User: The target is a ParE-like toxin domain-containing protein from Pseudomonadaceae: MHTIQAILSSCPHQVSACHKAKALDIDQALHAGVPFTALGGKRVRCREGLLRFKLGSDWRLLYQLVATGYVPCALVSRQCFERELKRRRVIKAYNLQSQEKQA

The starting nanobody, numbered sequentially, is: QVQLVESGGGSVQAGGSLRLSCAASGSLSSSKALGWFRQAPGKEREGVAALEVKDGGTYYADSVKGRFTVSLDNAKNTVYLQMNSLKPEDTALYYCAAIRLNPDEDDGDGITFYWGQGTQVTVSA

Structure prediction before any mutation:
């Protein structure tokens, strides 16, 4: 299980101190029970339970919503995040197409 | 921009009560949420309580549930934290925060935290 401290210590060097501070603020608010929507978080459609928070235009902070609360997963660039979503959508479409052909 | 000033901190015996106030220079009603955070010496800051402005929903850390109450007085533009049944482990510097949407970011999803300077609460055994 990752902590926000572990995520920030291993995140890309280009992430500013300002953005790291915002990530900590979000994490502390989530653990006080503030709903992710009040913090600008959004569900990621192609990944069940995955939540995305914006840190400026260039960075995305990711959490997994589990039965026991919010678990930080990663801090990635916007480009990396968008590339992963596109890849996941293609895999999902391929799996549905394969299932239809077998039927 | 909003500026926040906490007050009401002090020293109290275990089992006592305190009420913290957080007065704001800008309207608190335009915020998404209002919160109280605390930092004990040698520890990381933690969230304590929060209020979602739109519907008045309140949220509490497990360690303070049933003892602390957050509220907003719109007429006074002030958020409060009522702290009852205080324990020595509640000793900390308490900060209020306003959580607002940053309208200049794409999609309107960005937020900004505005922080006060903090007020000290000390609970003696």
């Amino acid at each position: 299980m990752h902590t926000i401290q572990a995520i920030l210590s291993s995140c890309p060097h280009q992430v500013s101190a300002c953005h790291k501070a915002k990530a900590l603020d979000i994490d502390q608010a989530l653990h006080a029970g503030v709903p992710f929507t009040a913090l600008g978080g959004k569900r990621v459609r192609c990944r069940e339970g995955l939540l995305r928070f914006k840190l400026g235009s260039d960075w995305r902070l990711l959490y997994q919503l589990v039965a026991t609360g919010y678990v930080p997963c990663a801090l990635v660039s916007r480009q990396c995040f968008e590339r992963e979503l596109k890849r996941r959508r293609v895999i999902k479409a391929y799996n549905l197409q394969s299932q239809e052909k077998q039927a | 921009q909003v500026q926040l000033v906490e007050s009401g901190g002090g020293s109290v015996q275990a089992g006592g009560s305190l009420r913290l106030s957080c007065a704001a220079s800008g309207s608190l009603s335009s915020s998404k949420a209002l919160g109280w955070f605390r930092q004990a010496p040698g520890k990381e800051r933690e969230g304590v309580a929060a209020l979602e402005v739109k519907d008045g929903g309140t949220y509490y850390a497990d360690s303070v549930k049933g003892r602390f109450t957050v509220s907003l007085d719109n007429a006074k533009n002030t958020v409060y934290l009522q702290m009852n049944s205080l324990k020595p482990e509640d000793t900390a510097l308490y900060y209020c925060a306003a959580i607002r949407l940053n309208p200049d970011e794409d999609d309107g999803d960005g937020i900004t935290f505005y922080w006060g300077q903090g007020t000290q609460v000390t609970v003696s055994a």

How does it sit?

Expert: All structures and binding outcomes here are computed, not measured. The binder's framework meets the target's helical D25, Q28 and A29 through F37, R45 and W115. In CDR3, I99, I111 and F113 cover target I26 and L39, while acidic residues pair with target K22, K42, R52 and K54. This design is our initial reference.

User: One mutant has E to F at position 52, E to Q at 105 and D to N at 106. E52 grazes target P35 and A38, E105 pairs with target K22, and D106's backbone bonds to target K54. Can this be regarded as beneficial?

Expert: No, it is predicted to be strongly detrimental. No reliable pose emerges, so the cause is unclear.

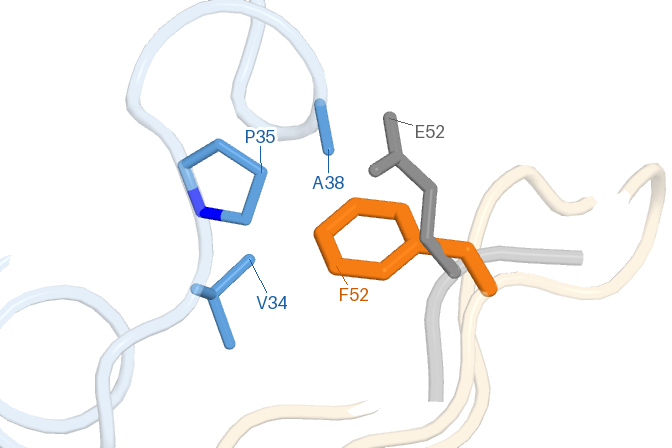
E to F at 52 on the earlier pose, near target V34, P35 and A38, with old side chains gray, new orange and target residues blue. These views use one predicted model apiece and draw its polar contacts as dashes; the text goes by what most predictions agree on, which may be fewer bonds.

User: Take K to R at position 32, which rests on target A38, and D to S at 55, which lacks steady contact. Does binding strengthen?

Expert: Yes, stronger binding is predicted, making this the reference. R32 keeps A38 and hydrogen-bonds to the target's T37 backbone, plausibly helped by its broad guanidinium group. S55 stays free, and binder D109 loses target K42 and R52. Neither mutation is tested alone.

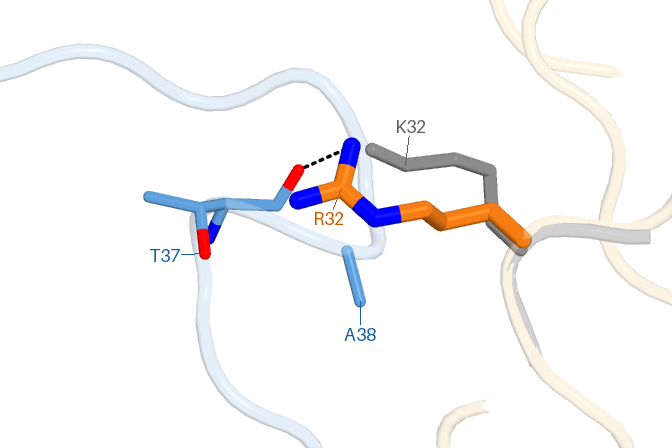
K to R at 32, beside target T37 and A38.

User: Verdict on E to A at position 105, now without steady contact, and D to L at 109, which brushes target K54?

Expert: Detrimental in the prediction. Neither new residue engages, though binder D107 gains a salt bridge to K54. The contacts don't explain the decline.

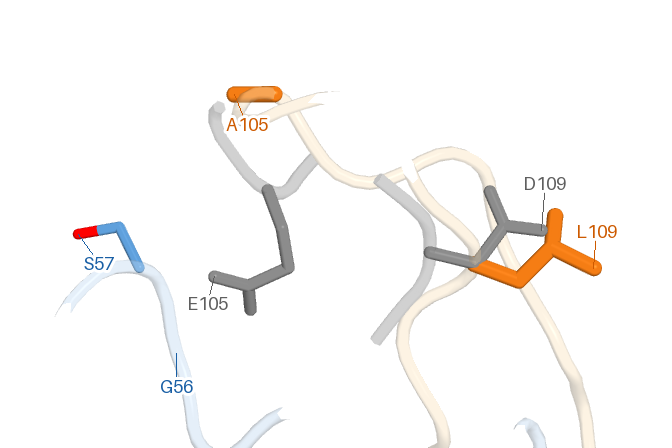
D to L at 109 and E to A at 105, with target G56 and S57.

User: Consider R to D at position 32, which holds target T37 and A38, and I to A at 111, which packs against target K22, I26 and L39. Is that beneficial?

Expert: No, it is predicted to be detrimental. The pose changes, with D32 pairing with target K86 and A111 disengaged. Alanine is probably too small to cover the hydrophobic patch, though the charge reversal may also matter.

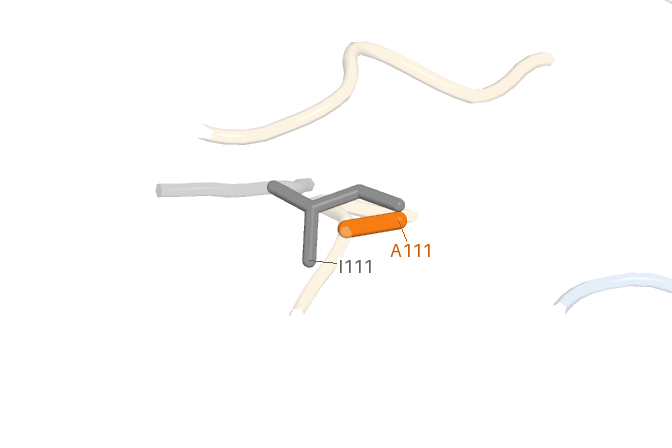
I to A at 111, with the old binder laid onto the new pose.

User: What about R to Y at position 32 and I to L at 111, the same two contact points, plus D to E at the unengaged 106? Does binding strengthen?

Expert: No, predicted binding weakens greatly. L111 preserves isoleucine's contacts, but Y32 and E106 make no steady ones. Binder D107 gains target G56 and S57, while F113 loses target I26. Losing arginine's hydrogen bond may contribute.

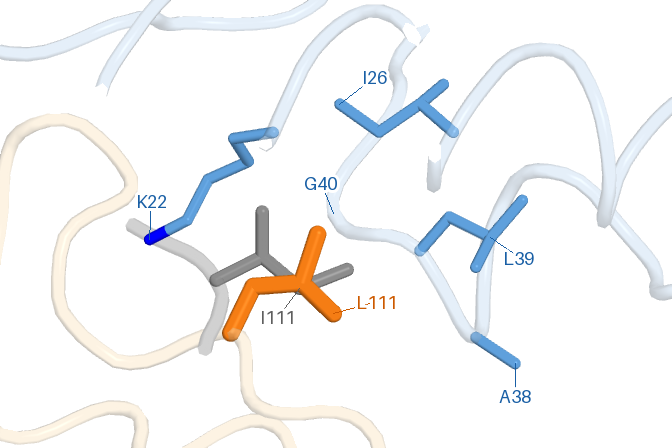
I to L at 111, among target K22, I26 and L39.

User: Verdict on G to A at position 108, which grazes target K54, and F to W at 113, which lies on target D25, I26 and A29?

Expert: Strongly detrimental, by prediction, with no dependable pose. Tryptophan may crowd the helix, or alanine may restrict the loop.

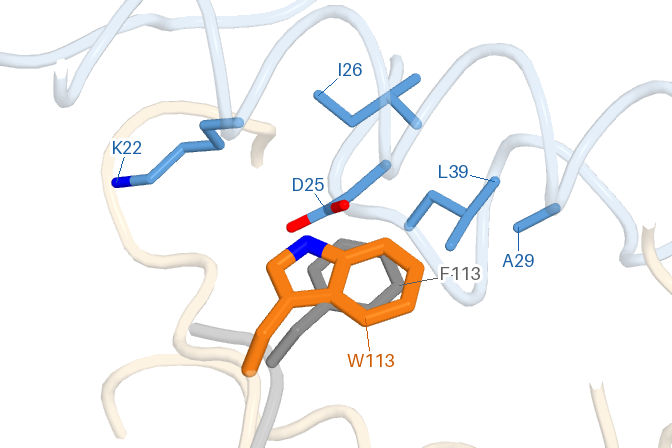
F to W at 113 on the earlier pose, near target D25, I26 and A29.

User: Can A to L at position 50, with D to E at 107, be considered helpful? A50 lightly touches target V34, and D107 target K54 and S57.

Expert: No, the predicted effect is detrimental. L50 packs against V34 and E107 pairs with target R52, but binder R45 stops packing on target Q28. The longer side chains may disturb the framework's fit.

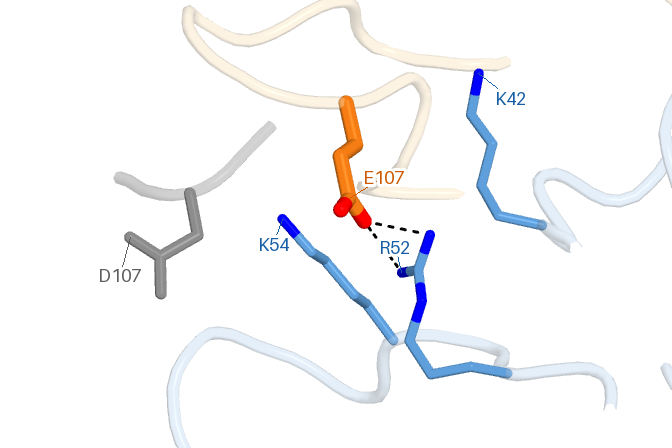
D to E at 107 near target K42, R52 and K54, with the old binder laid onto the new pose.

User: Does L to M at position 34, with G to S at 57, bring stronger binding? Neither steadily touches the target.

Expert: Yes, stronger binding is predicted, and this becomes the reference. M34 and S57 don't engage either, so any effect is presumably indirect, perhaps through the shape of CDR1 and CDR2.

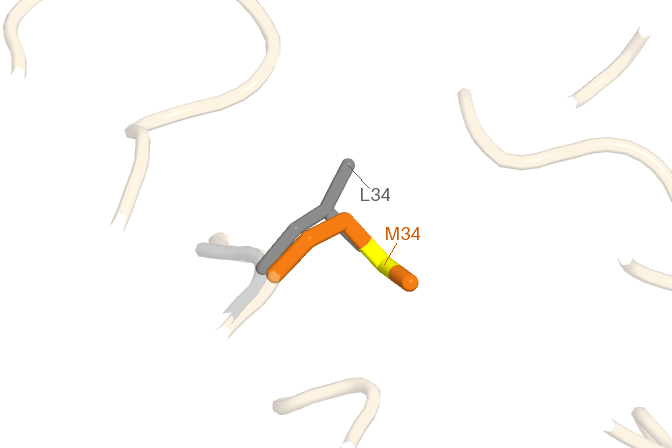
L to M at 34, with no target residue close enough to draw.

User: Verdict on D to E at position 109, which brushes target K54, and F to Q at 113, which covers target D25 and I26?

Expert: Computed to be strongly detrimental. The binder relocates, with E109 pairing with the target's R45 and Q113 grazing target A93. Polar glutamine is probably a poor substitute for a ring against I26.

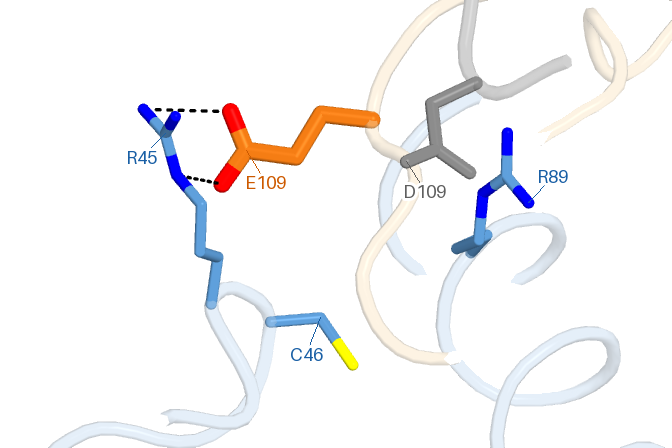
D to E at 109 near target R45, C46 and R89, with the old binder laid onto the new pose.

User: Are I to M at position 111 and F to Y at 113 beneficial? Together the originals cover target K22, D25, I26 and L39.

Expert: No, they are predicted to be very detrimental. In a different pose, both pack against target A93, and Y113 bonds to its backbone. Even these modest changes fail together, suggesting the original patch is shape-sensitive.

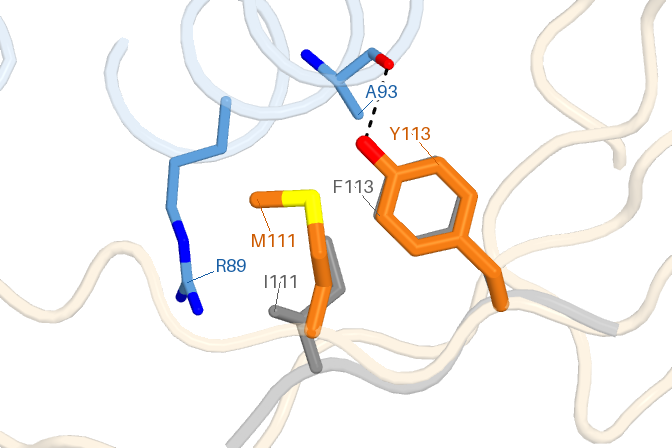
I to M at 111 and F to Y at 113 near target R89 and A93, with the old binder laid onto the new pose.

User: Take I to R at position 111 and F to E at 113, over that same patch, plus D to G at 106, whose backbone bonds to target K54 in this reference. Does binding strengthen?

Expert: No, predicted binding falls sharply. The pose changes, G106's backbone bonds to the target's R45, and R111 and E113 have no steady partners. Burying charges against I26 and L39 would likely be costly.

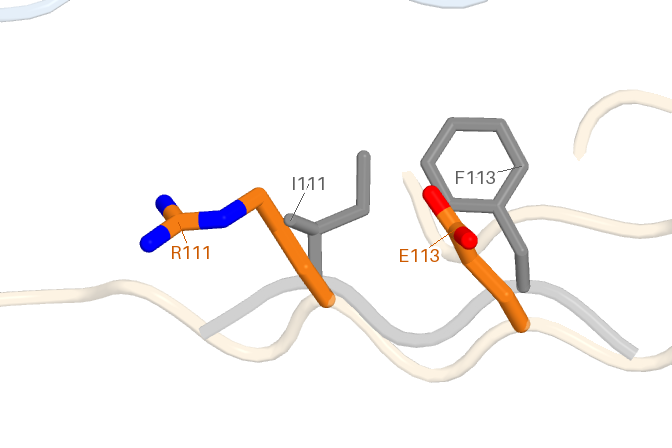
I to R at 111 and F to E at 113, with the old binder laid onto the new pose.

User: Verdict on G to D at position 108, D to L at 109 and G to L at 110? The glycines lack steady contacts, and D109 skims target K54.

Expert: Beneficial in the prediction, so this mutant becomes the reference. D108 forms salt bridges with target K42, R52 and K54. L110 packs against K54, binder D104 now pairs with it, and L109 grazes it and target G40. A carboxylate well placed in this basic cluster is the likely reason, though no mutation is isolated.

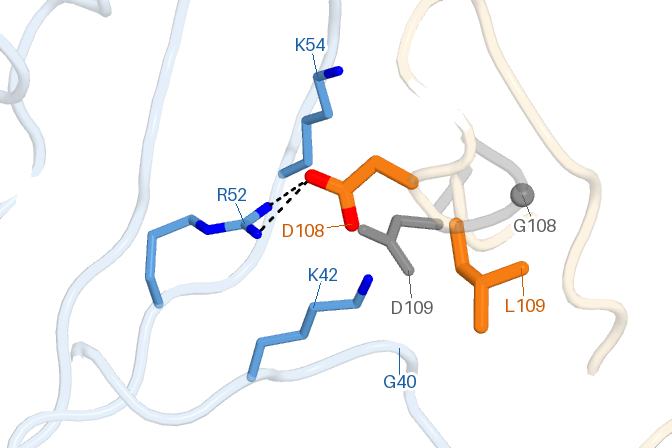
G to D at 108 and D to L at 109 near target K42, R52 and K54, with the old binder laid onto the new pose.

User: Consider Y to G at position 59, L to P at 101 and D to E at 104. Y59 covers target G33, V34 and P35, L101 meets target L39 and G40, and D104 pairs with target K54. Is this beneficial?

Expert: No, it is predicted to make little difference, and the reference stays. G59 only grazes target A32 and G33, P101 and E104 disengage, and a few other contacts lapse. Binder A50 and I99 now pack against V34, which may compensate.

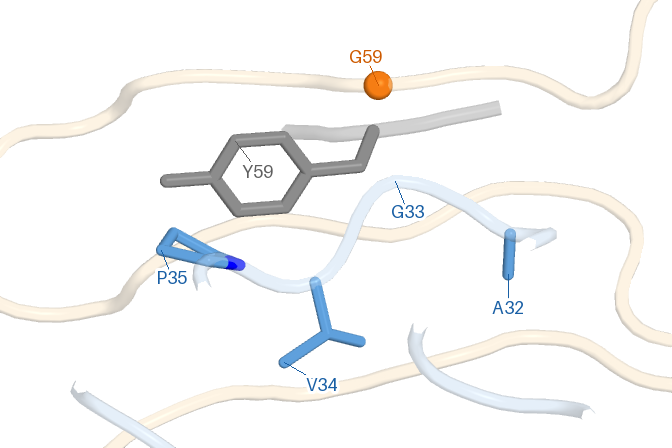
Y to G at 59, beside target G33, V34 and P35.

User: Does L to Y at position 101, with D to N at 108, strengthen binding? L101 rests on target L39 and G40, and D108 bridges target K42, R52 and K54.

Expert: No, modelled binding is much weaker. Y101 only skims target T37 and G40, N108 disengages, and binder R32 and R45 each lose a hydrogen bond. Binder D107 picks up K54, but that apparently cannot replace the lost charge at 108.

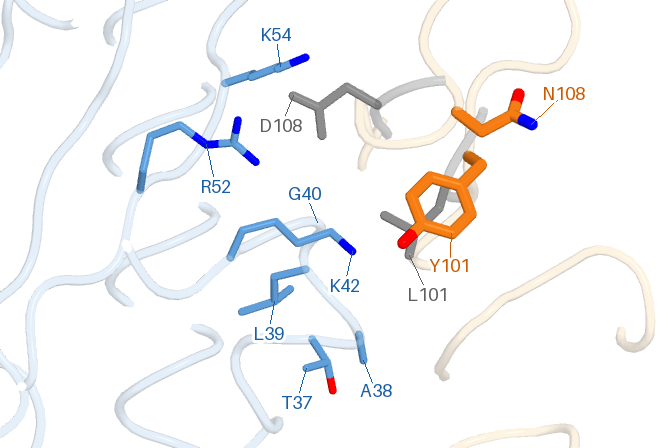
L to Y at 101 and D to N at 108, near target L39, K42, R52 and K54.

User: Verdict on L to I at position 101 and D to Q at 108, starting from those same contacts?

Expert: Predicted to be strongly detrimental, without a credible pose. Glutamine, like asparagine, cannot form salt bridges. Since proline at 101 is tolerated in another mutant, 108 is the likelier cause.

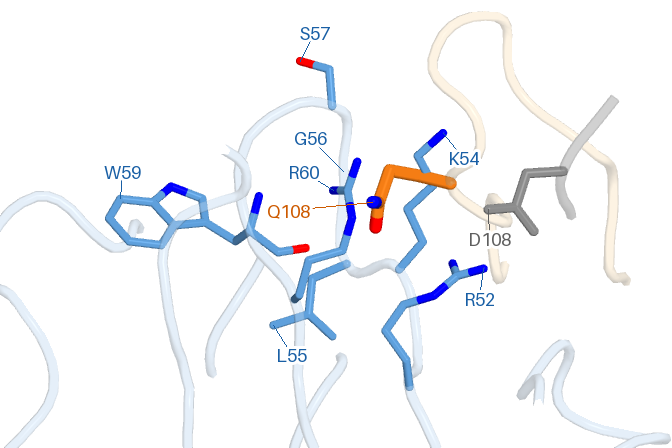
D to Q at 108 on the earlier pose, near target R52 and K54.

User: Can D to Q at position 107, which brushes target K42, and L to F at 110, which packs against target K54, be regarded as beneficial?

Expert: No, the computed effect is detrimental. Q107's backbone bonds to K42, but F110 shifts to target G56 and binder D104 stops packing against K54. Looser enclosure of that lysine may be responsible.

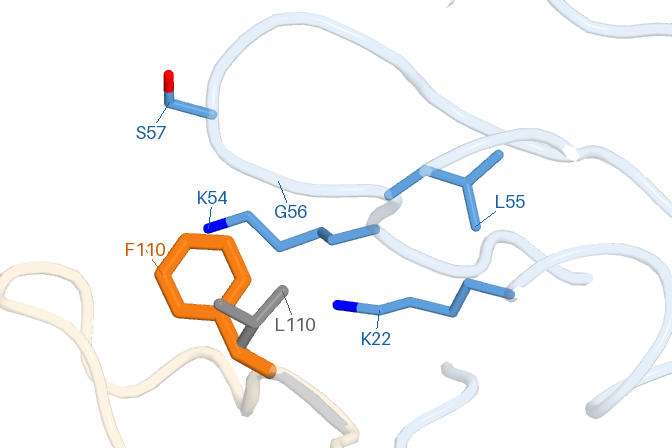
L to F at 110, near target K54 and G56.

User: Which design is best overall?

Expert: The one carrying R32, M34, S55, S57, D108, L109 and L110, which has a confidently modelled interface and is predicted to bind far better than the start: QVQLVESGGGSVQAGGSLRLSCAASGSLSSSRAMGWFRQAPGKEREGVAALEVKSGSTYYADSVKGRFTVSLDNAKNTVYLQMNSLKPEDTALYYCAAIRLNPDEDDDLLITFYWGQGTQVTVSA

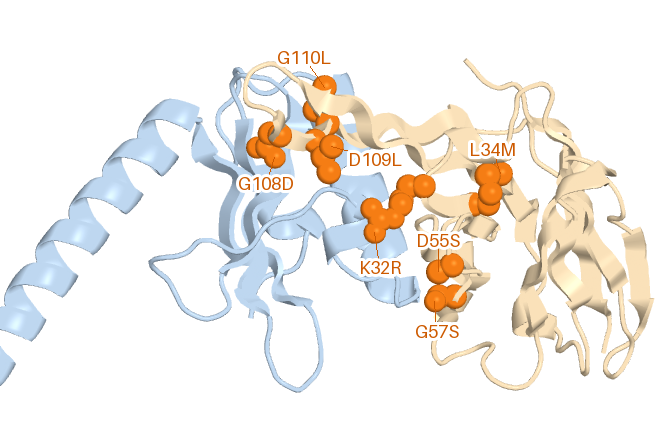
The final complex, target pale blue and binder pale orange, with side chains that differ from the start as orange spheres.

User: What does this target want from a binder?

Expert: The predictions favor hydrophobic cover for target I26 and L39, supplied by binder I111 and F113, beside framework F37, R45 and W115 on the helix bearing target D25 and Q28. They favor aspartate at binder 108, facing target K42, R52 and K54, with leucine at 110 against K54, and arginine at 32 reaching the target's T37 backbone. Binder 59, 101 and 104 look more forgiving.

They disfavor amides at 108, small or charged residues at 111, and every tested replacement at 32 other than arginine or at 113. Since the mutations come in groups, these preferences remain inferences.